# A nanobody interface on a Mycobacteroides abscessus N-acetyltransferase

The surface covered by the binder, on an N-acetyltransferase from *Mycobacteroides abscessus*, consisted of largely nonpolar helical faces, bordered by strands, a glycine-rich loop and several charged side chains. The binder was a nanobody of 116 residues.

Target sequence: MESLTDDHVLDGFTCGDDAMDQWLHGTARRANRSGSAAVTVCTHPVEGVVGFFALASHEVRGVDITNSDRAGLRIVPATLLARMGLSTHLRGDGLGAELLVEALRYAVVASGAVGSRLLVVDAKNEALAEWYQRMDFKRSKSDTLRLYMTMSTARGAVDTLAELAGPGA

Starting nanobody: EVQLVESGGGLVQAGGSLGLSCSASGLTLIFSLNGWYRQAPGKQREFVARISFTGRTKYADTVKGRFTISRDNAKNTVYLQMNSLKPEDTAVYYCSSETILLEHYWGQGTLVTVSS

This is the structural model for those sequences.
Amino acid sequence: MESLTDDHVLDGFTCGDDAMDQWLHGTARRANRSGSAAVTVCTHPVEGVVGFFALASHEVRGVDITNSDRAGLRIVPATLLARMGLSTHLRGDGLGAELLVEALRYAVVASGAVGSRLLVVDAKNEALAEWYQRMDFKRSKSDTLRLYMTMSTARGAVDTLAELAGPGA
Amino acid sequence: EVQLVESGGGLVQAGGSLGLSCSASGLTLIFSLNGWYRQAPGKQREFVARISFTGRTKYADTVKGRFTISRDNAKNTVYLQMNSLKPEDTAVYYCSSETILLEHYWGQGTLVTVSS
Repeated sequence: MESLTDDHVLDGFTCGDDAMDQWLHGTARRANRSGSAAVTVCTHPVEGVVGFFALASHEVRGVDITNSDRAGLRIVPATLLARMGLSTHLRGDGLGAELLVEALRYAVVASGAVGSRLLVVDAKNEALAEWYQRMDFKRSKSDTLRLYMTMSTARGAVDTLAELAGPGA
Repeated sequence: EVQLVESGGGLVQAGGSLGLSCSASGLTLIFSLNGWYRQAPGKQREFVARISFTGRTKYADTVKGRFTISRDNAKNTVYLQMNSLKPEDTAVYYCSSETILLEHYWGQGTLVTVSS
């Protein structure tokens, strides 16, 4: 996993979603350079770029979430997992779960340096939103395809994986 | 390569108990939706239980109060504890995991037979 650079070759990448492919090919470098998103890529020695995710700072209006999750804030600081894609060549090998692990790990690390109470995800369709909801994300009141969980919950899961890997692993 | 391997199936008397486990390799279970399904002869595979990222569980109405799903993240293993078993629980039980790409992975299944 590494930050997106101008040296990465993106032209051959497809995740099978035209909007996602177009964003990666046409917008991702500009977003990364301008600081509107932090784009991370997964590279394979033979295949090149095989996966990516984009994290951004985000704000959630307290009225869009439950009272307990807003913690008395009118505007709740968050990290948005704006985009995620995996090469169609690698589907069926469980790498979608691993890409999510890395996205969460990056978000949790960032929340240690910059306050972020929520992890927010955008579901591209109802099927993915239902998957997130079954994974205990809560739907935003203003947009049911935008879901959230507390960063402390995400941190707990990420910390469990770090303990399994051990120091220096 | 993803592998889900069930174990713990066997023959048990009605009213008895049986514990199933599902060990995973090539897939980190906590970041997938993990579950158990079952298929009786001549029937479609049906949902039994699932456990989420946070450990929240959901059960089919036919097993609520009798079955318990759990996960040991350190062992990358999902369990199904089955109590008060009935002959109608007889089926091949499958471990499942569904990733964020909505890809389903299945184990080979383990047979549970409940005699009357």

All structures were computed, and the effect of each change was inferred from a prediction rather than measured. Each mutant was built on the running best, initially the starting nanobody, and compared with it. Numbering is sequential along each chain, not by an antibody scheme, and residues belong to the binder unless labelled as the target's.

## Around the target's Glu98, Trp131 and Arg134

The CDR3 change p.Thr99Val was computed to be strongly unfavorable. Thr99 had made a backbone hydrogen bond to target Trp131, whereas valine rested against target Ala97. Thr28 also lost its hydrogen bond to target Glu98. Valine is similar in shape to threonine but lacks the hydroxyl, which may have helped position the loop.

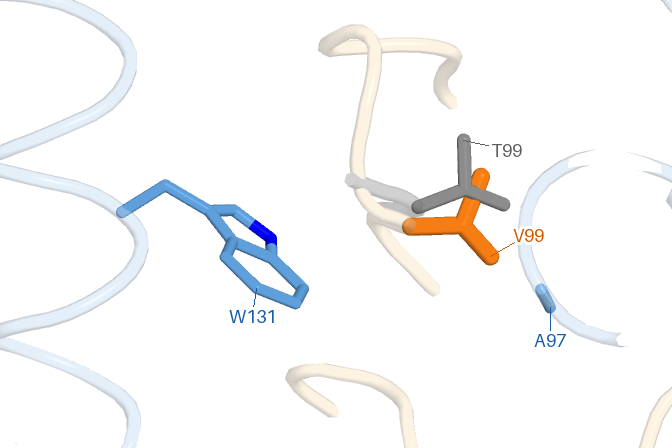
The p.Thr99Val change beside target Ala97 and Trp131, with the old side chain gray, the new one orange and target residues blue. The close-ups each come from a single predicted structure, whose polar contacts are dashed; some don't hold up in repeat predictions, and the text doesn't count them.

The pair p.Thr28Asp/p.Arg56His was predicted to be deleterious. In CDR1, a hydrogen bond to target Glu98 gave way to two neighboring negative charges. In CDR2, histidine kept the contact with target Asp136 and added a hydrogen bond. Repulsion at position 28 was a plausible cause, although the changes were not separated.

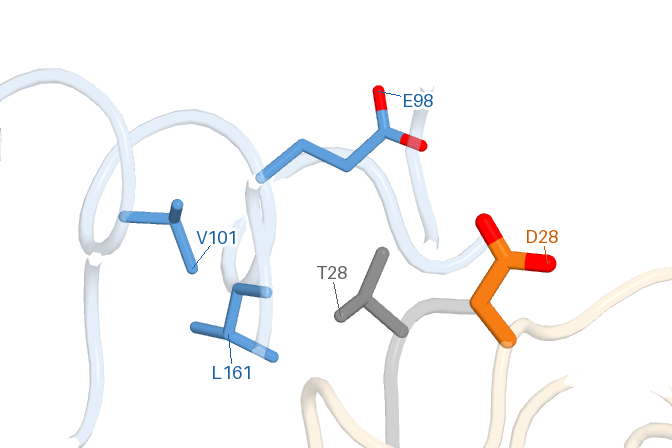
The p.Thr28Asp change with target Glu98, Val101 and Leu161.

For p.Leu33Glu/p.Ile100Asn, the computed effect was unfavorable. Glu33 in CDR1 still lay against target Arg134 and Met135 and formed a salt bridge with the arginine. Asn100 in CDR3 hydrogen-bonded to the backbone of target Gly96 and Ala97, but lost isoleucine's contacts with target Met84 and Tyr132. The new bonds may not have repaid the cost of removing two polar groups from water.

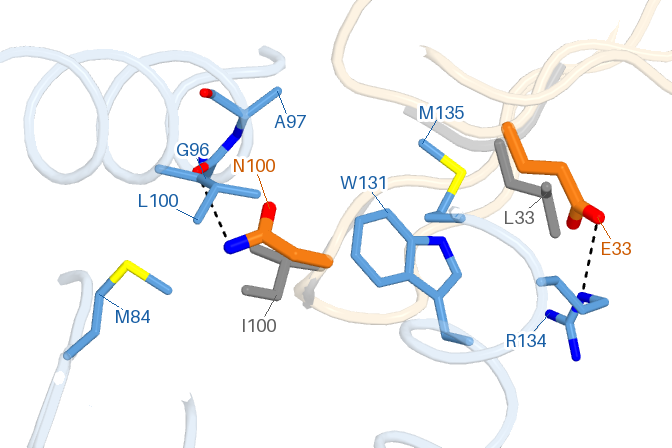
The p.Leu33Glu/p.Ile100Asn changes with target Met84, Gly96, Ala97, Trp131, Arg134 and Met135.

On its own, p.Leu33His was predicted to be strongly deleterious. Leucine had covered target Arg134 and Met135, but the mutant could not be placed reliably on the target, so its contacts were unknown. A polar ring may have been a poor match for the methionine and the arginine's aliphatic stem.

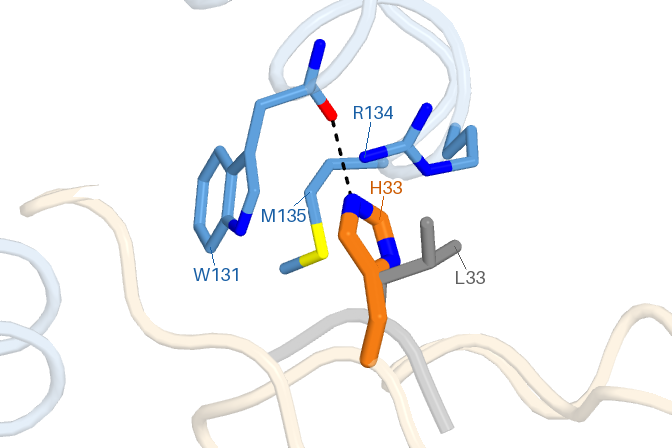
The p.Leu33His change with target Trp131, Arg134 and Met135.

## The CDR2 site and neighboring contacts

The CDR2 change p.Phe53Leu was computed to be favorable and became the running best. Leucine retained target Met135 and Ala157 as partners but no longer reached target Met149. Adjacent Thr54 gained a backbone hydrogen bond to target Asp136 while leaving target Thr153. A smaller nonpolar side chain perhaps let the loop settle more comfortably.

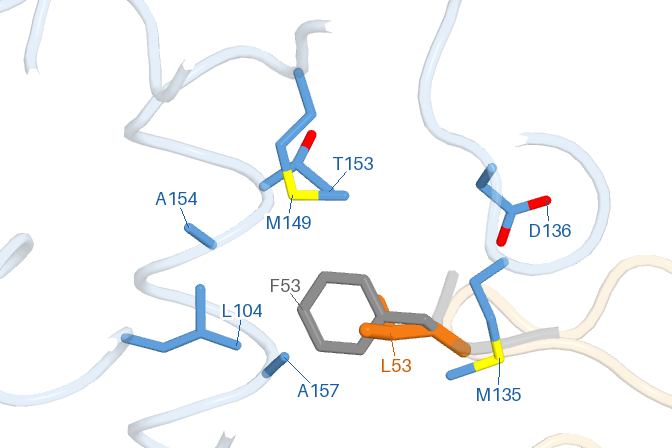
The p.Phe53Leu change with target Met135, Asp136, Met149, Thr153 and Ala157.

A strongly deleterious effect was predicted for p.Leu53Met/p.Glu103Arg. Leu53 had contacted target Met135 and Ala157, and Glu103 in CDR3 had hydrogen-bonded to the backbone of target Gly92. No dependable arrangement of the complex emerged. Reversing a charge near target Arg91 could have been costly, as could the more flexible methionine.

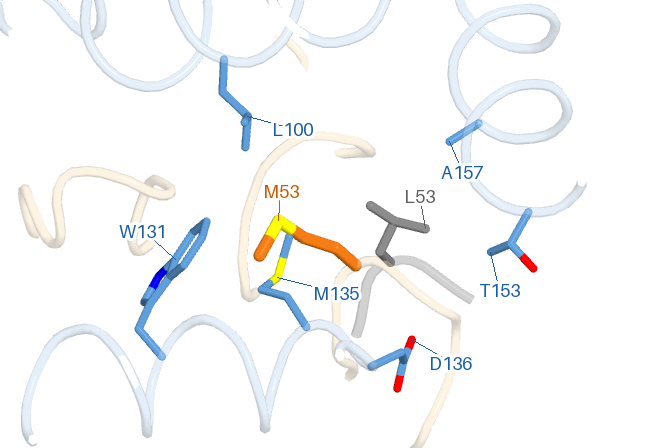
The p.Leu53Met change, overlaid on the earlier design's pose, with target Met135, Asp136, Thr153 and Ala157.

In CDR3, p.Leu101Phe was predicted to be neutral. The ring kept leucine's contacts with target Leu86 and Gly96 and extended to target Met84, Gly85 and Leu99, while Ile100 lost contact with target Gly96. The site evidently had room for an aromatic group, but the wider contact brought no clear gain, and Leu101 stayed.

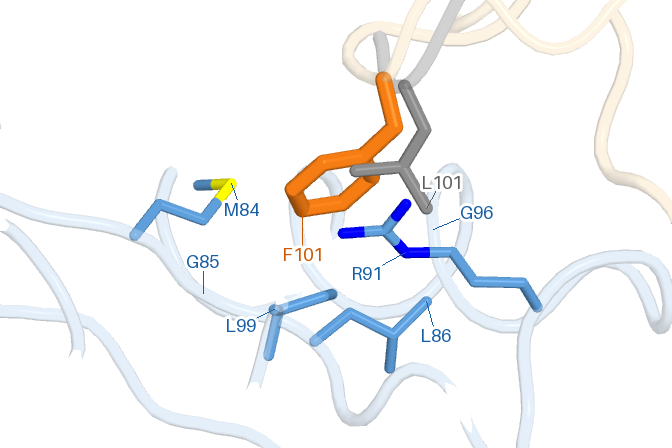
The p.Leu101Phe change with target Met84, Gly85, Leu86, Gly96 and Leu99.

The p.Thr28Leu mutant was likewise computed to be neutral and was not retained. Leucine gave up the hydrogen bond to target Glu98 and only grazed that residue and target Val101 and Leu161. The bond therefore appeared dispensable.

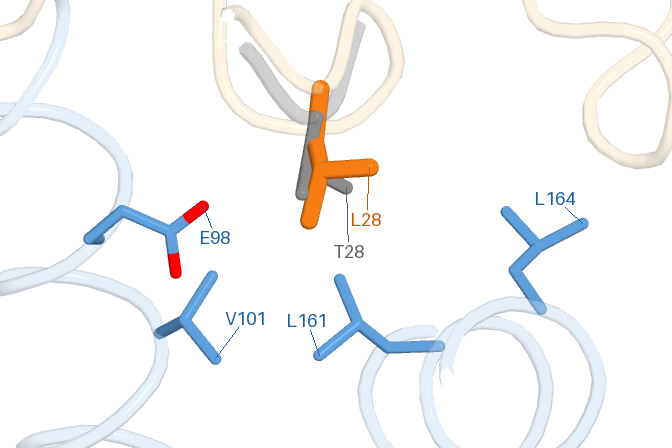
The p.Thr28Leu change with target Glu98, Val101, Leu161 and Leu164.

Introducing p.Ser52Asp into CDR2 was computed to be highly unfavorable. Serine had hydrogen-bonded to target Asp136, whereas aspartate lay against target Met135 with its charge close to that same acid. Thr54 also lost its backbone bond to target Asp136. Repulsion between the carboxylates was the likely explanation.

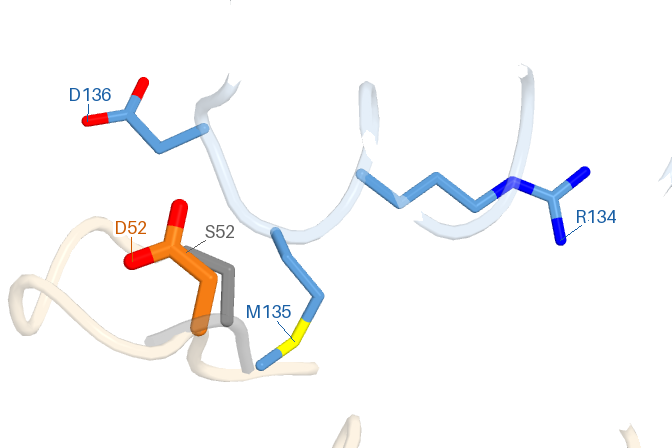
The p.Ser52Asp change with target Arg134, Met135 and Asp136.

The combination p.Leu53Tyr/p.Ile100Thr was predicted to be strongly deleterious. It left the binding mode uncertain, so no new contacts could be assigned. Tyrosine put a large ring with a hydroxyl where leucine had met target Met135 and Ala157. Threonine shortened a side chain that had nestled among target Met84, Leu100, Trp131 and Tyr132. Both added polarity at nonpolar sites, and either could have been responsible.

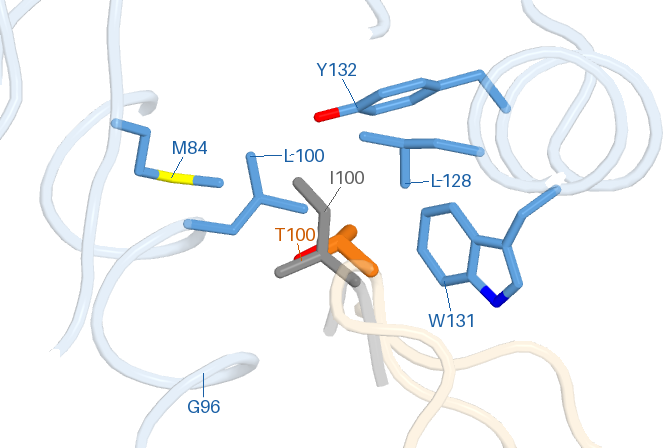
The p.Ile100Thr change with target Met84, Gly96, Leu100, Trp131 and Tyr132.

## The glycine-rich loop and the periphery

At the end of CDR3, p.Tyr105Arg was computed to be unfavorable. Tyrosine had hydrogen-bonded to the backbone of target Gly92, Asp93 and Gly94, while arginine kept only the bond and packing at target Gly92. The rigid ring probably presented its hydroxyl to this loop in a way that a flexible side chain could not imitate.

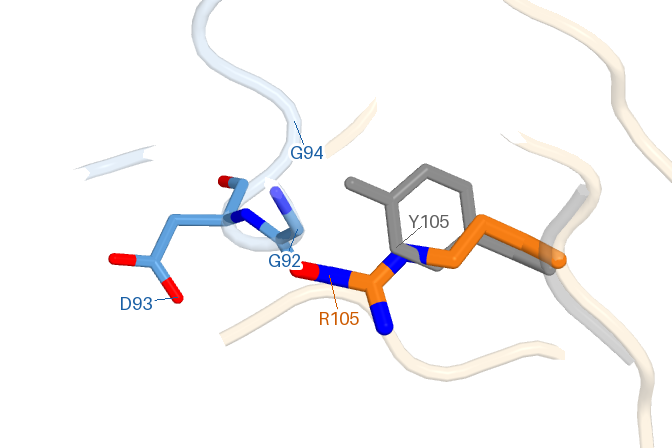
The p.Tyr105Arg change with target Gly92, Asp93 and Gly94.

The prediction for p.Ser32Gly/p.Arg56Gly was deleterious. Position 32 in CDR1 made only slight contact before and after. Arg56, however, had leaned on target Asp136 and formed a salt bridge with it in the running best, and glycine offered only a backbone hydrogen bond. Losing the charge pair may have mattered, as may the added flexibility of two loops.

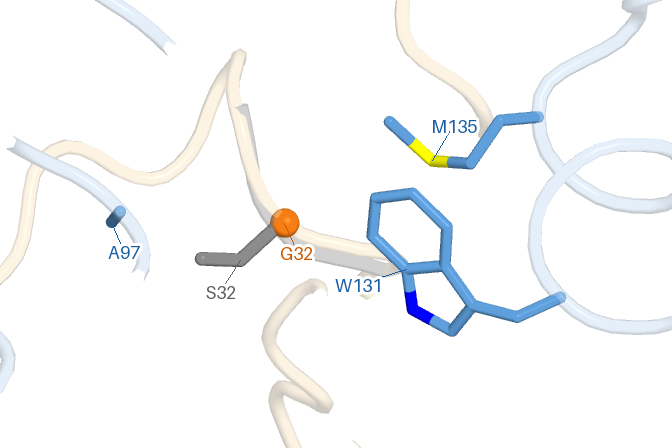
The p.Ser32Gly change with target Ala97, Trp131 and Met135.

Together, p.Leu27Phe/p.Tyr105Trp were computed to be unfavorable. Leu27 in CDR1 had rested on target Gly94, which phenylalanine merely brushed. Trp105 stayed against target Gly92 but made none of tyrosine's hydrogen bonds. This was consistent with a role for the hydroxyl, though position 27 could have contributed.

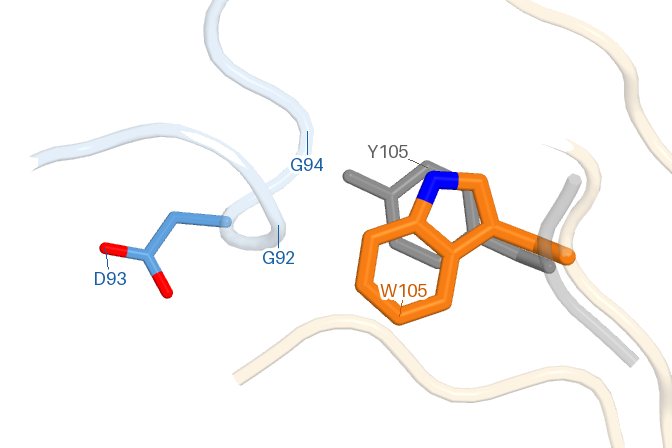
The p.Tyr105Trp change with target Gly92, Asp93 and Gly94.

## CDR1 and CDR3 along the helices

The CDR1 change p.Phe31Gly was predicted to be beneficial and became the running best. Phenylalanine had contacted target Val101, Leu104, Ala157 and Leu161, whereas glycine scarcely met the surface. Leu53 now reached target Leu104 and Met149, and Ile30 gained contact with target Leu161. The ring may have crowded its neighbors, although lost packing alone would have suggested the opposite outcome.

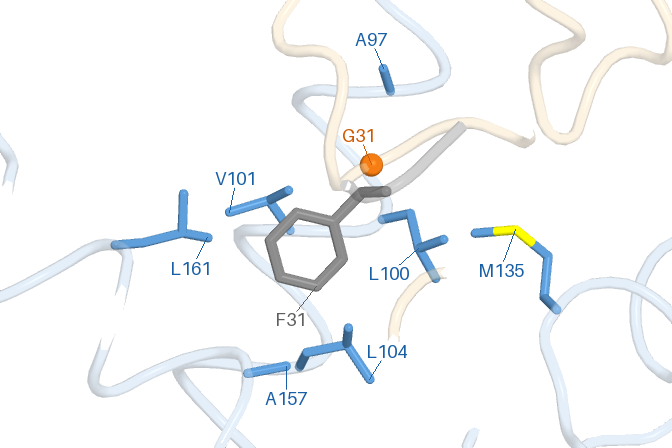
The p.Phe31Gly change with target Val101, Leu104, Ala157 and Leu161.

The pair p.Ile100Pro/p.Leu101Phe was computed to be favorable, and both changes entered the running best. Proline kept target Met84, Gly96 and Trp131 as partners, lost target Tyr132, and gained target Ala97 and Leu100. Phe101 again spread over target Met84, Gly85, Leu86, Gly96 and Leu99. Proline may have stiffened CDR3 while keeping it nonpolar. Phe101 had been neutral in an earlier background, but proline was never tested alone, so the gain belonged to the pair.

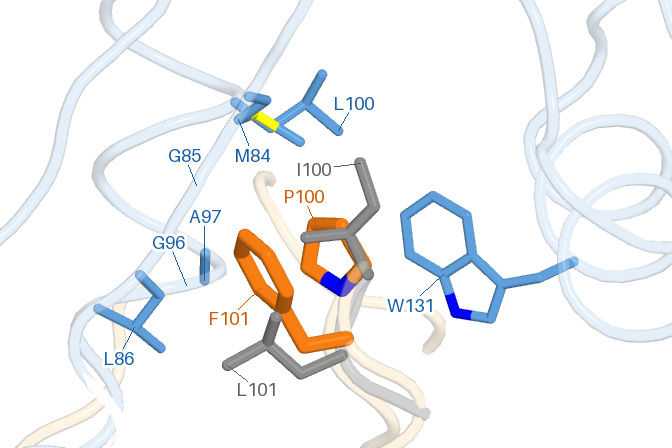
The p.Ile100Pro/p.Leu101Phe changes with target Met84, Gly85, Leu86, Gly96, Ala97, Leu100 and Trp131.

For p.Gly31Thr/p.Leu33Asn, the predicted effect was strongly deleterious. Unlike glycine, Thr31 pressed on target Leu100 and Val101 and hydrogen-bonded to the backbone of target Ala97, while Leu53 lost target Leu104. Asn33 kept leucine's contacts with target Trp131 and Arg134 but not with target Met135. Renewed crowding at 31 and polarity at 33 were both plausible causes.

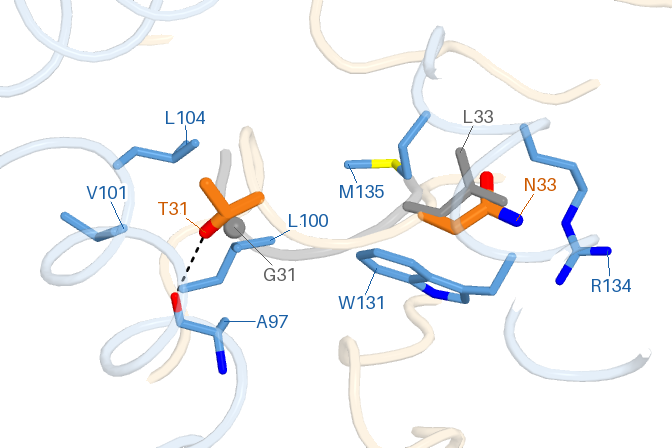
The p.Gly31Thr/p.Leu33Asn changes with target Ala97, Leu100, Val101, Trp131, Arg134 and Met135.

Shortening a CDR3 acid with p.Glu103Asp was predicted to be neutral, and glutamate was kept. Glutamate had lain along target Arg91 and hydrogen-bonded to the backbone of target Gly92, whereas aspartate only skimmed both. These contacts seemed to matter little, unless new hydrogen bonds from Ser52 to target Asp136 and from framework Asn73 to target Thr160 compensated.

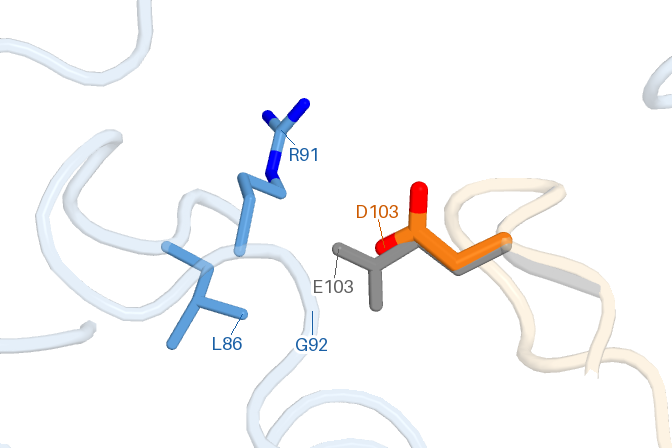
The p.Glu103Asp change with target Leu86, Arg91 and Gly92.

## The interface as a whole

The best design overall carried p.Phe31Gly/p.Phe53Leu/p.Ile100Pro/p.Leu101Phe. It was computed to be far more favorable than the starting nanobody, and its interface was predicted with confidence.

Final nanobody: EVQLVESGGGLVQAGGSLGLSCSASGLTLIGSLNGWYRQAPGKQREFVARISLTGRTKYADTVKGRFTISRDNAKNTVYLQMNSLKPEDTAVYYCSSETPFLEHYWGQGTLVTVSS

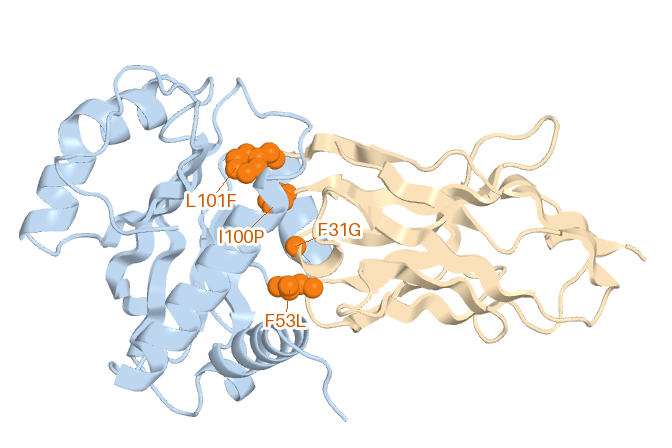
The whole final complex, with the target pale blue, the binder pale orange and side chains that differ from the start shown as orange spheres.

The predictions favored a nonpolar center. Pro100 and Phe101 covered the patch around target Met84, Leu86 and Gly96, while the unvaried Leu102 met target Ala127, Leu128 and Trp131. Leucine suited position 33, against target Trp131, Arg134 and Met135, and position 53, between target Met135 and Ala157. Size also mattered, since glycine at 31 and leucine at 53 were each preferred to phenylalanine.

Around this center, the predictions favored threonine at 99 beside target Trp131 and tyrosine at 105 against the glycine-rich loop. Near target Asp136, they supported uncharged serine at 52 and, less certainly, arginine at 56. Position 28 tolerated leucine, and position 103 either acid.

The clearest features to avoid were an acid at 52, valine at 99, histidine at 33 and arginine at 105. Paired changes also argued, with less certainty, against an acid at 28, a positive charge at 103, and polar side chains at 33, 53 or 100, even where these formed new hydrogen bonds or a salt bridge.